Minibinder design against a Xanthomonadaceae peptidase C39 family protein

The starting design is a three-helix binder of 63 residues, modelled against a peptidase C39 family protein from Xanthomonadaceae.

Binder sequence: MTESEKWTRALLKLADKVLSDPEKRRAFVALFRKYYRGMGKSRAEAARATDDLVAQLEREIAQ

Target sequence, possibly one domain of the protein: MLSSVYRPVQSIPTEISGLTGPCGPASVWLVLTRYGIDASPKEVIERCRYTDTIGCYAVCMAEALQHFGLKVRLLTDPDLSPAALEVRSYPSVDTCSALSSSRLLGLLDSSSSVIVSYLDRGEGHFSPLAGARANKLLLPYSPNGEMLKSEFDKRRRSAGILRQAVIARP

This is the structural model for those sequences.
Amino acid sequence: MLSSVYRPVQSIPTEISGLTGPCGPASVWLVLTRYGIDASPKEVIERCRYTDTIGCYAVCMAEALQHFGLKVRLLTDPDLSPAALEVRSYPSVDTCSALSSSRLLGLLDSSSSVIVSYLDRGEGHFSPLAGARANKLLLPYSPNGEMLKSEFDKRRRSAGILRQAVIARP
Amino acid sequence: MTESEKWTRALLKLADKVLSDPEKRRAFVALFRKYYRGMGKSRAEAARATDDLVAQLEREIAQ
């Protein structure tokens, strides 16, 4: 049985929640908050390389978490799309091949955090992976806070999403 | 060889296949020019950034 690693009452600063595409910086913020790491919202936004056009890339979230002192791994399929080619700009990020959703769930514990990506309404989207319940994944930044595992598996394989995930631990 | 190095080798194998085929190369260049324009670069800046990307990939493939 998997438990949620995030509490629903955690607040996101208005500087982050007010962004056009806040899910990347918000996911980083939640991970930092979980580990008690002090950072300003502005610093998180800048380290994620956030822009209104793109939001941010998974590798930039990984690099940001490393900057704040966490041990981080980026999981992704290799590809020639911008989301994958940006990995080349951050050689300090430990990049590995993508894992199945079952393997990602196996990484959750009291010391590890997982941020996942999936297609939502035609665009890439991020959420912390908070756990699983029955046939659903708990995804706080999805519209209903959860998604069928089968739907998540489909949406993470969409073009440009590349099954990307960021794994962090202290 | 680290997992990161294996991942990079897989990426460069894909790049070699694309950049060695004239039609696929043209499509790749068009994609990245459009990508850089969407990021706010001028037409000239986007073309230069794309050419630089191609040149860097070709150098790494040759290594």

Binder helix 1 lies along the target's loop from D77 to S81 and the strands nearby. Binder W7 hydrogen bonds to the backbone of target T76 and rests against T76, D77, P78, A84, V87 and T95, while binder L11, L14, A15 and V18 line target L80. Helix 2 brings F28 and F32 against target L80 and L85, and helix 3 supplies a salt bridge from E60 to target R88.

All structures and binding effects described here are computed, with none measured. Each design is made from the baseline, the best design so far, and compared with it.

1. W to T at position 7 with Q to Y at position 56 is predicted to be strongly deleterious. The binder can no longer be placed reliably, so its new contacts are unknown. Binder Q56 only grazes target R88, whereas W7 spans a broad surface that a small threonine is unlikely to cover. That makes position 7 the likelier cause, though the substitutions are not separated.

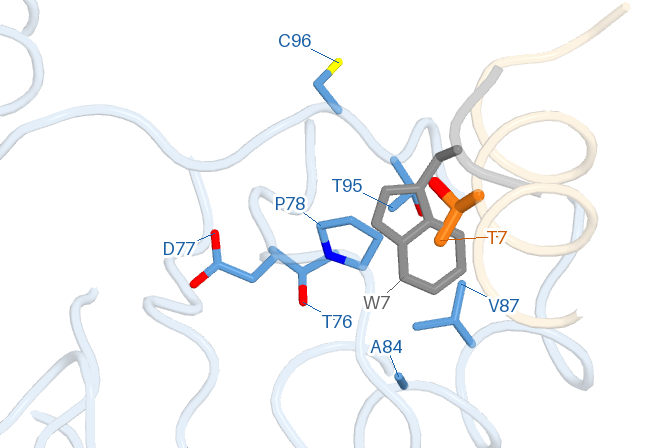
W to T at position 7 near target T76, P78 and V87, with the old side chain gray, the new one orange and target residues blue. Here and below, any dashes link polar atoms that lie close in one sampled model; some don't hold up in repeat predictions, and the text doesn't count them.

2. With W to Q at position 7 and L to Q at position 11, computed binding drops sharply. No dependable bound structure emerges. In the baseline, binder L11 touches target D79, L80, L85 and R88, so two sizeable hydrophobic side chains give way to flexible amides, which are costly to bury without hydrogen-bond partners.

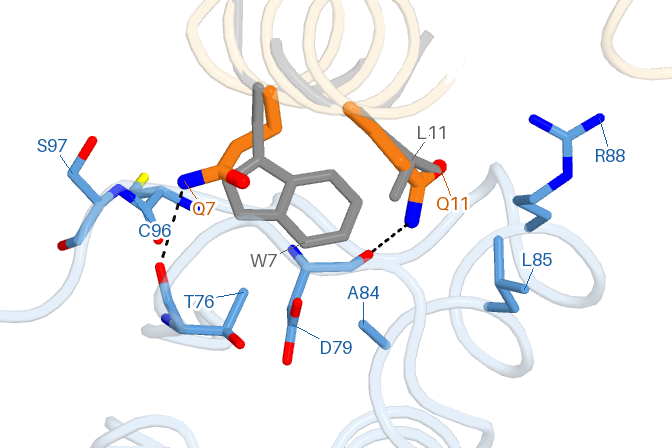
W to Q at position 7 and L to Q at position 11, with target T76, D79, L85 and R88.

3. W to H at position 7 with L to Q at position 11 is predicted to be about neutral, and the baseline stays. Binder H7 keeps the hydrogen bond to the backbone of target T76 and lies against P78 and T95 to S97. Binder Q11 bonds to the backbone of target D79 and still touches L85. Only position 7 differs from design 2, so histidine suits it much better than glutamine, probably because it shares tryptophan's flat ring and ring NH.

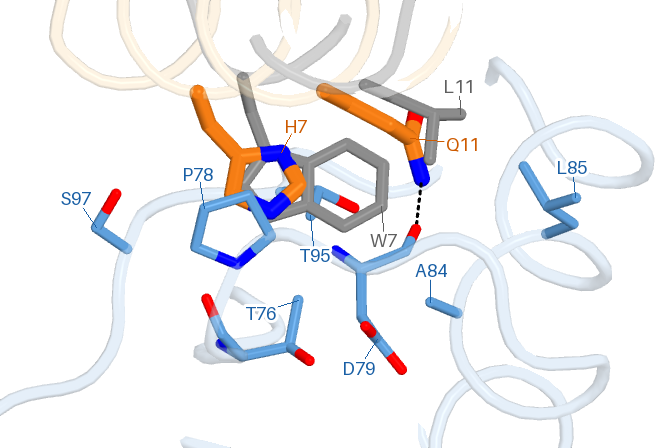
W to H at position 7 and L to Q at position 11, with target T76, P78, D79 and L85.

4. A to E at position 15 and F to N at position 32 make the modelled interaction much weaker. The binder's placement becomes uncertain. Both original residues touch target L80, and binder F32 also reaches P82 and L85. Adding a charge and removing a ring beside this hydrophobic patch could each be costly.

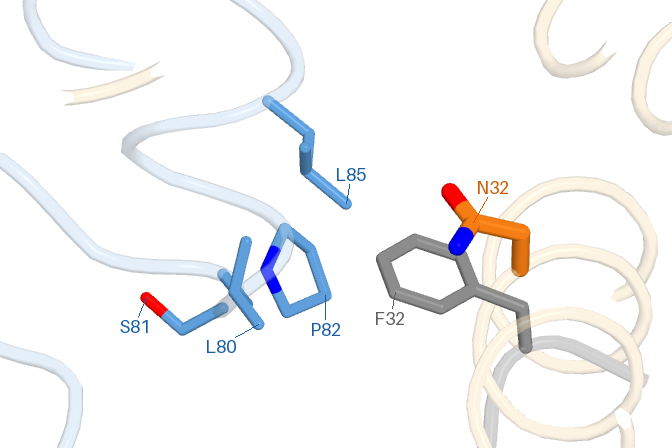
F to N at position 32, with target L80, P82 and L85.

5. Computed binding goes up with T to N at position 8 and L to E at position 31. Neither original residue holds a steady contact with the target. Binder N8 now hydrogen bonds to target R88, whose guanidinium is a natural donor to an amide oxygen, while binder E31 stays unengaged. Elsewhere, binder L53 gains target L85 and binder L11 loses D79. The new bond is a plausible explanation, though untested alone. Both substitutions enter the baseline.

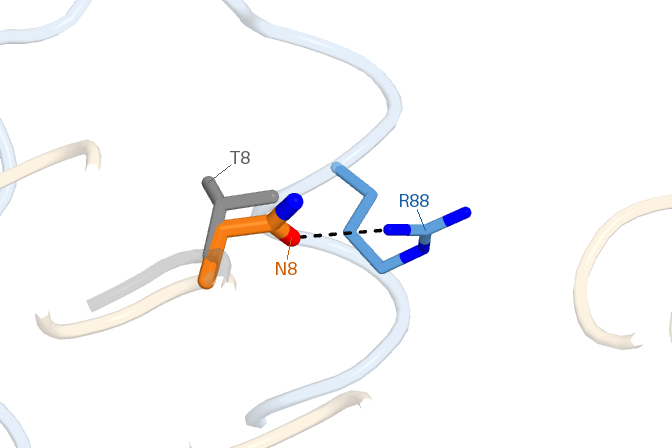
T to N at position 8, with target R88.

6. A design with W to L at position 7, L to Q at position 12, L to S at position 14 and F to W at position 32 is expected to be a far weaker binder. Its bound arrangement is unresolved. Leucine cannot donate binder W7's hydrogen bond, serine offers little to replace binder L14 against target P78 and L80, and tryptophan may crowd target P82 and L85. Binder L12 only brushes target R88 beforehand. No single cause can be assigned.

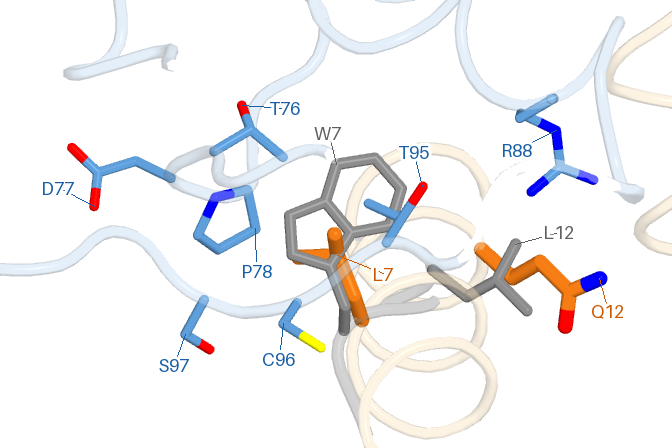
W to L at position 7 and L to Q at position 12, with target T76, P78 and R88.

7. The pairing of L to V at position 11 and E to D at position 60 is predicted to be beneficial. Binder V11 sits against target P78, giving up leucine's contacts with L80, L85 and R88. Binder D60 keeps the salt bridge to target R88 with a shorter side chain. Smaller residues may let the helices settle more comfortably, but the contacts do not clearly explain the gain. Both substitutions are carried forward.

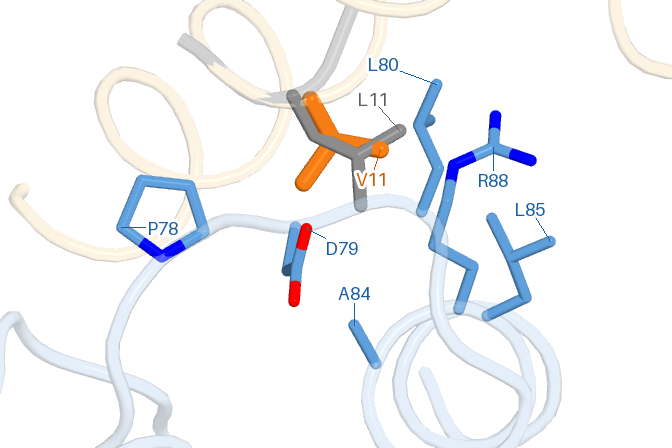
L to V at position 11, with target P78, L80, L85 and R88.

8. Combining E to P at position 3, L to F at position 14, L to D at position 53 and L to S at position 57 weakens the modelled interaction greatly. There is no trustworthy complex to inspect. In the baseline, binder E3 touches target C96, binder L14 meets D79 and L80, and binder L53 meets L85, which binder L57 just reaches. Proline may disturb helix 1, phenylalanine may be too bulky, and the polar replacements may undermine both the L85 contact and the binder's core.

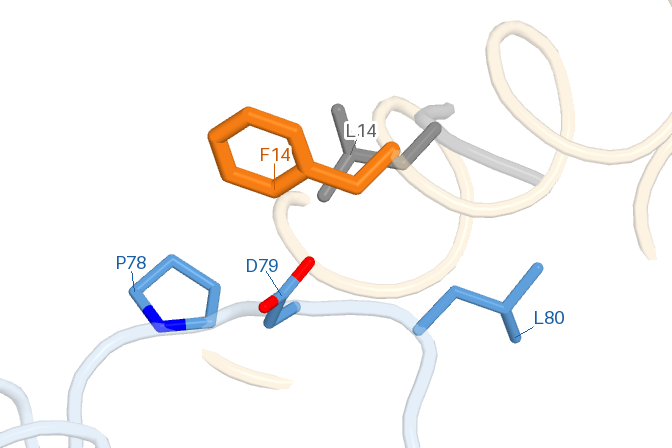
L to F at position 14, with target P78, D79 and L80.

9. W to K at position 7 and N to V at position 8 send computed binding steeply down. The binder finds no well-defined position on the target. Lysine lacks the ring that covers target P78 and V87 and would bring a positive charge near R88, while valine cannot make binder N8's hydrogen bond to that arginine. Either could contribute.

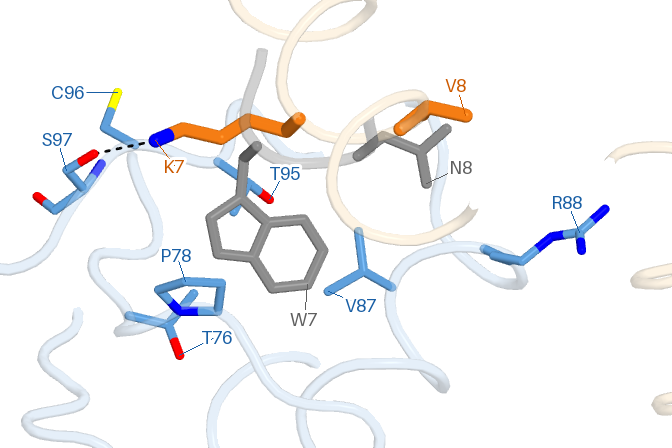
W to K at position 7 and N to V at position 8, with target T76, P78, V87 and R88.

10. The modelled interaction gets stronger with L to M at position 14, F to H at position 32, K to M at position 41 and R to K at position 43. Binder M14 adds target P78 to leucine's contacts with D79 and L80. Binder H32 keeps target P82, gives up L85 and hydrogen bonds to the backbone of L80, which phenylalanine cannot do. Binder W7 trades target D77 and A84 for R88, C96 and S97, and binder S4 loses its backbone-to-backbone bond with T95. Positions 41 and 43 make no lasting target contact, so M14 and H32 are the likelier contributors. All four substitutions join the baseline.

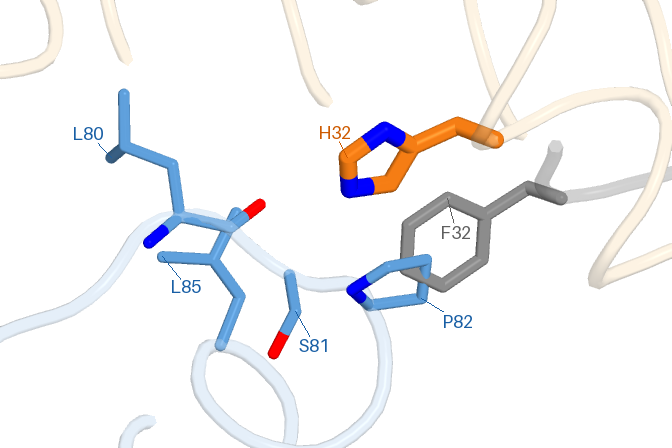
F to H at position 32, with target L80, P82 and L85.

11. S to T at position 4 with L to Y at position 53 is expected to give a much weaker binder. Like serine, binder T4 bonds to the backbone of target T95, and binder Y53 still meets L85. Binder Y35 and Y36 gain target L85 as F28 loses it, and binder W7 leaves R88. The larger tyrosine may force repacking, but these contacts do not account well for so large a loss.

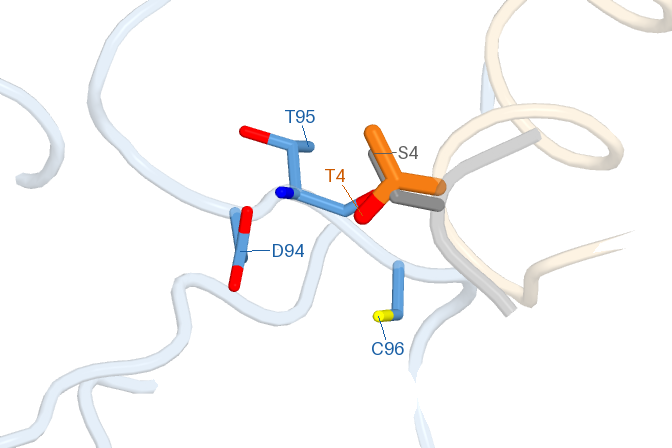
S to T at position 4, with target D94, T95 and C96.

12. Computed binding goes down with N to H at position 8, L to Y at position 12, M to I at position 14 and H to F at position 32. Binder H8 loses the bond to target R88 and only skims V87, while binder Y12 is as marginal as leucine. Binder I14 drops target D79, and binder F32 regains L85 but loses the bond to the L80 backbone. The missing hydrogen bonds and reduced loop coverage may share responsibility.

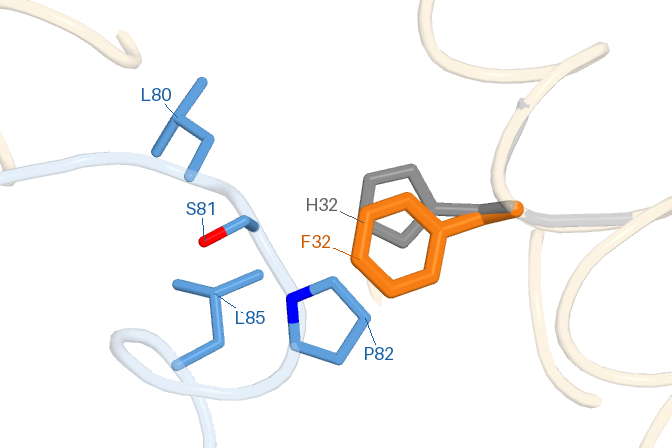
H to F at position 32, with target L80, P82 and L85 and the old binder laid onto the new pose.

13. M to V at position 14 with K to R at position 43 is predicted to be highly deleterious. Binder V14 retains target L80 but misses P78 and D79, and new contacts from binder A15 to L80 and binder H32 to L85 do not compensate. Position 43 remains out of steady contact, which points to valine's short reach as the probable cause.

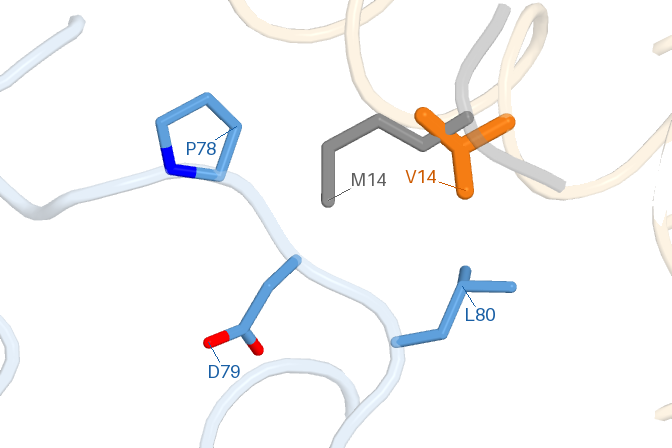
M to V at position 14, with target P78, D79 and L80.

14. With W to Y at position 7 and E to T at position 31, the modelled interaction gets weaker. Binder Y7 still lies against target T76, P78, T95 and C96, but loses V87, R88, S97 and the T76 backbone bond. Binder T31 touches target P82, as E31 does in this baseline, and binder Y35 gains a bond to target Y57. An aromatic ring alone seems insufficient at position 7, perhaps because tyrosine's hydroxyl is poorly placed to replace the ring NH.

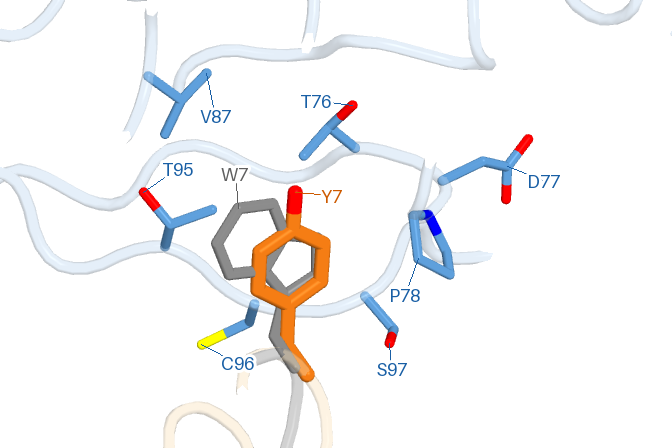
W to Y at position 7, with target T76, P78, V87 and T95.

15. V to F at position 11 and L to Q at position 12 yield what is expected to be a weaker binder. Binder F11 keeps target P78 and adds L80 and L85, while binder Q12 gives up a faint contact with R88. Binder S4 gains a bond to target D94, but binder W7 loses V87 and R88, and binder N8 loses its R88 bond. The bulky ring may win its own contacts by displacing its neighbours.

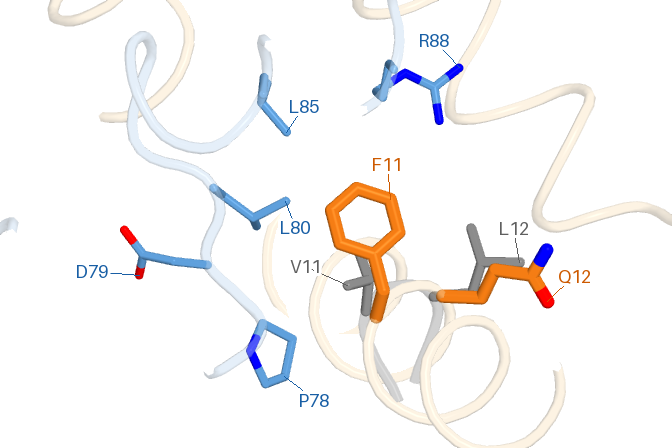
V to F at position 11 and L to Q at position 12, with target P78, L80, L85 and R88.

16. M to A at position 14 with L to I at position 57 lowers computed binding greatly. Binder A14 touches only target L80, losing P78 and D79 just as valine does. Binder I57, like leucine, is barely in contact with the target, and binder Y35's renewed bond to target Y57 does not make up the loss. Again, a short side chain at position 14 is the likely cause.

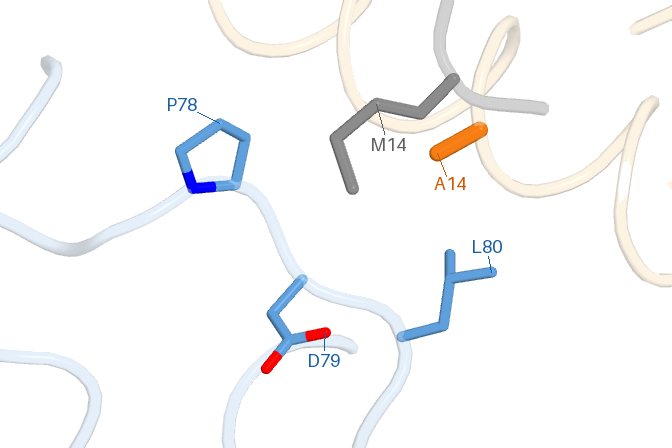
M to A at position 14, with target P78, D79 and L80.

Design 10 is the best overall. It carries the substitutions from designs 5, 7 and 10, has a confidently modelled interface, and is predicted to bind far more strongly than the starting design.

Final binder sequence: MTESEKWNRAVLKMADKVLSDPEKRRAFVAEHRKYYRGMGMSKAEAARATDDLVAQLERDIAQ

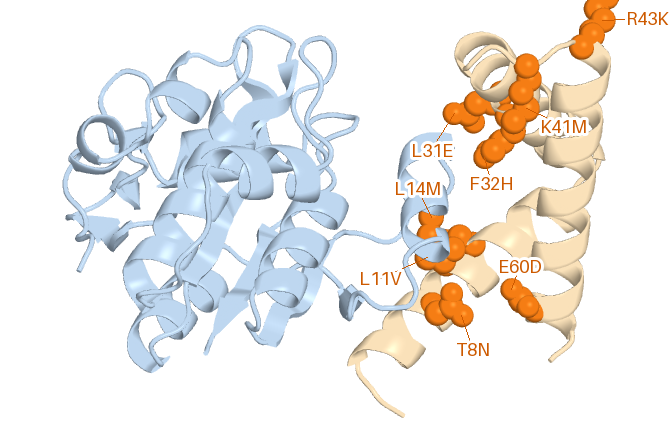
The final complex, with the target pale blue, the binder pale orange and side chains that differ from the start as orange spheres.

The predictions favor a binder that covers the target's P78 to L80 loop and hydrogen bonds to exposed backbone. Binder position 7 wants a ring with an NH for target T76, either tryptophan or, in the one context tried, histidine. Position 14 does best with methionine, long and flexible enough to span the loop, and position 11 with a compact valine against target P78. Histidine at binder position 32 reaches the target's L80 backbone, N8 and D60 give target R88 polar partners, and F28 and L53 cover target L85.

The same predictions argue against non-aromatic residues or tyrosine at binder position 7, short side chains at 14, bulky rings at 11 or 53, and losing the hydrogen bonds from 8 and 32. Because every design changes several residues, most of these individual preferences remain inferences.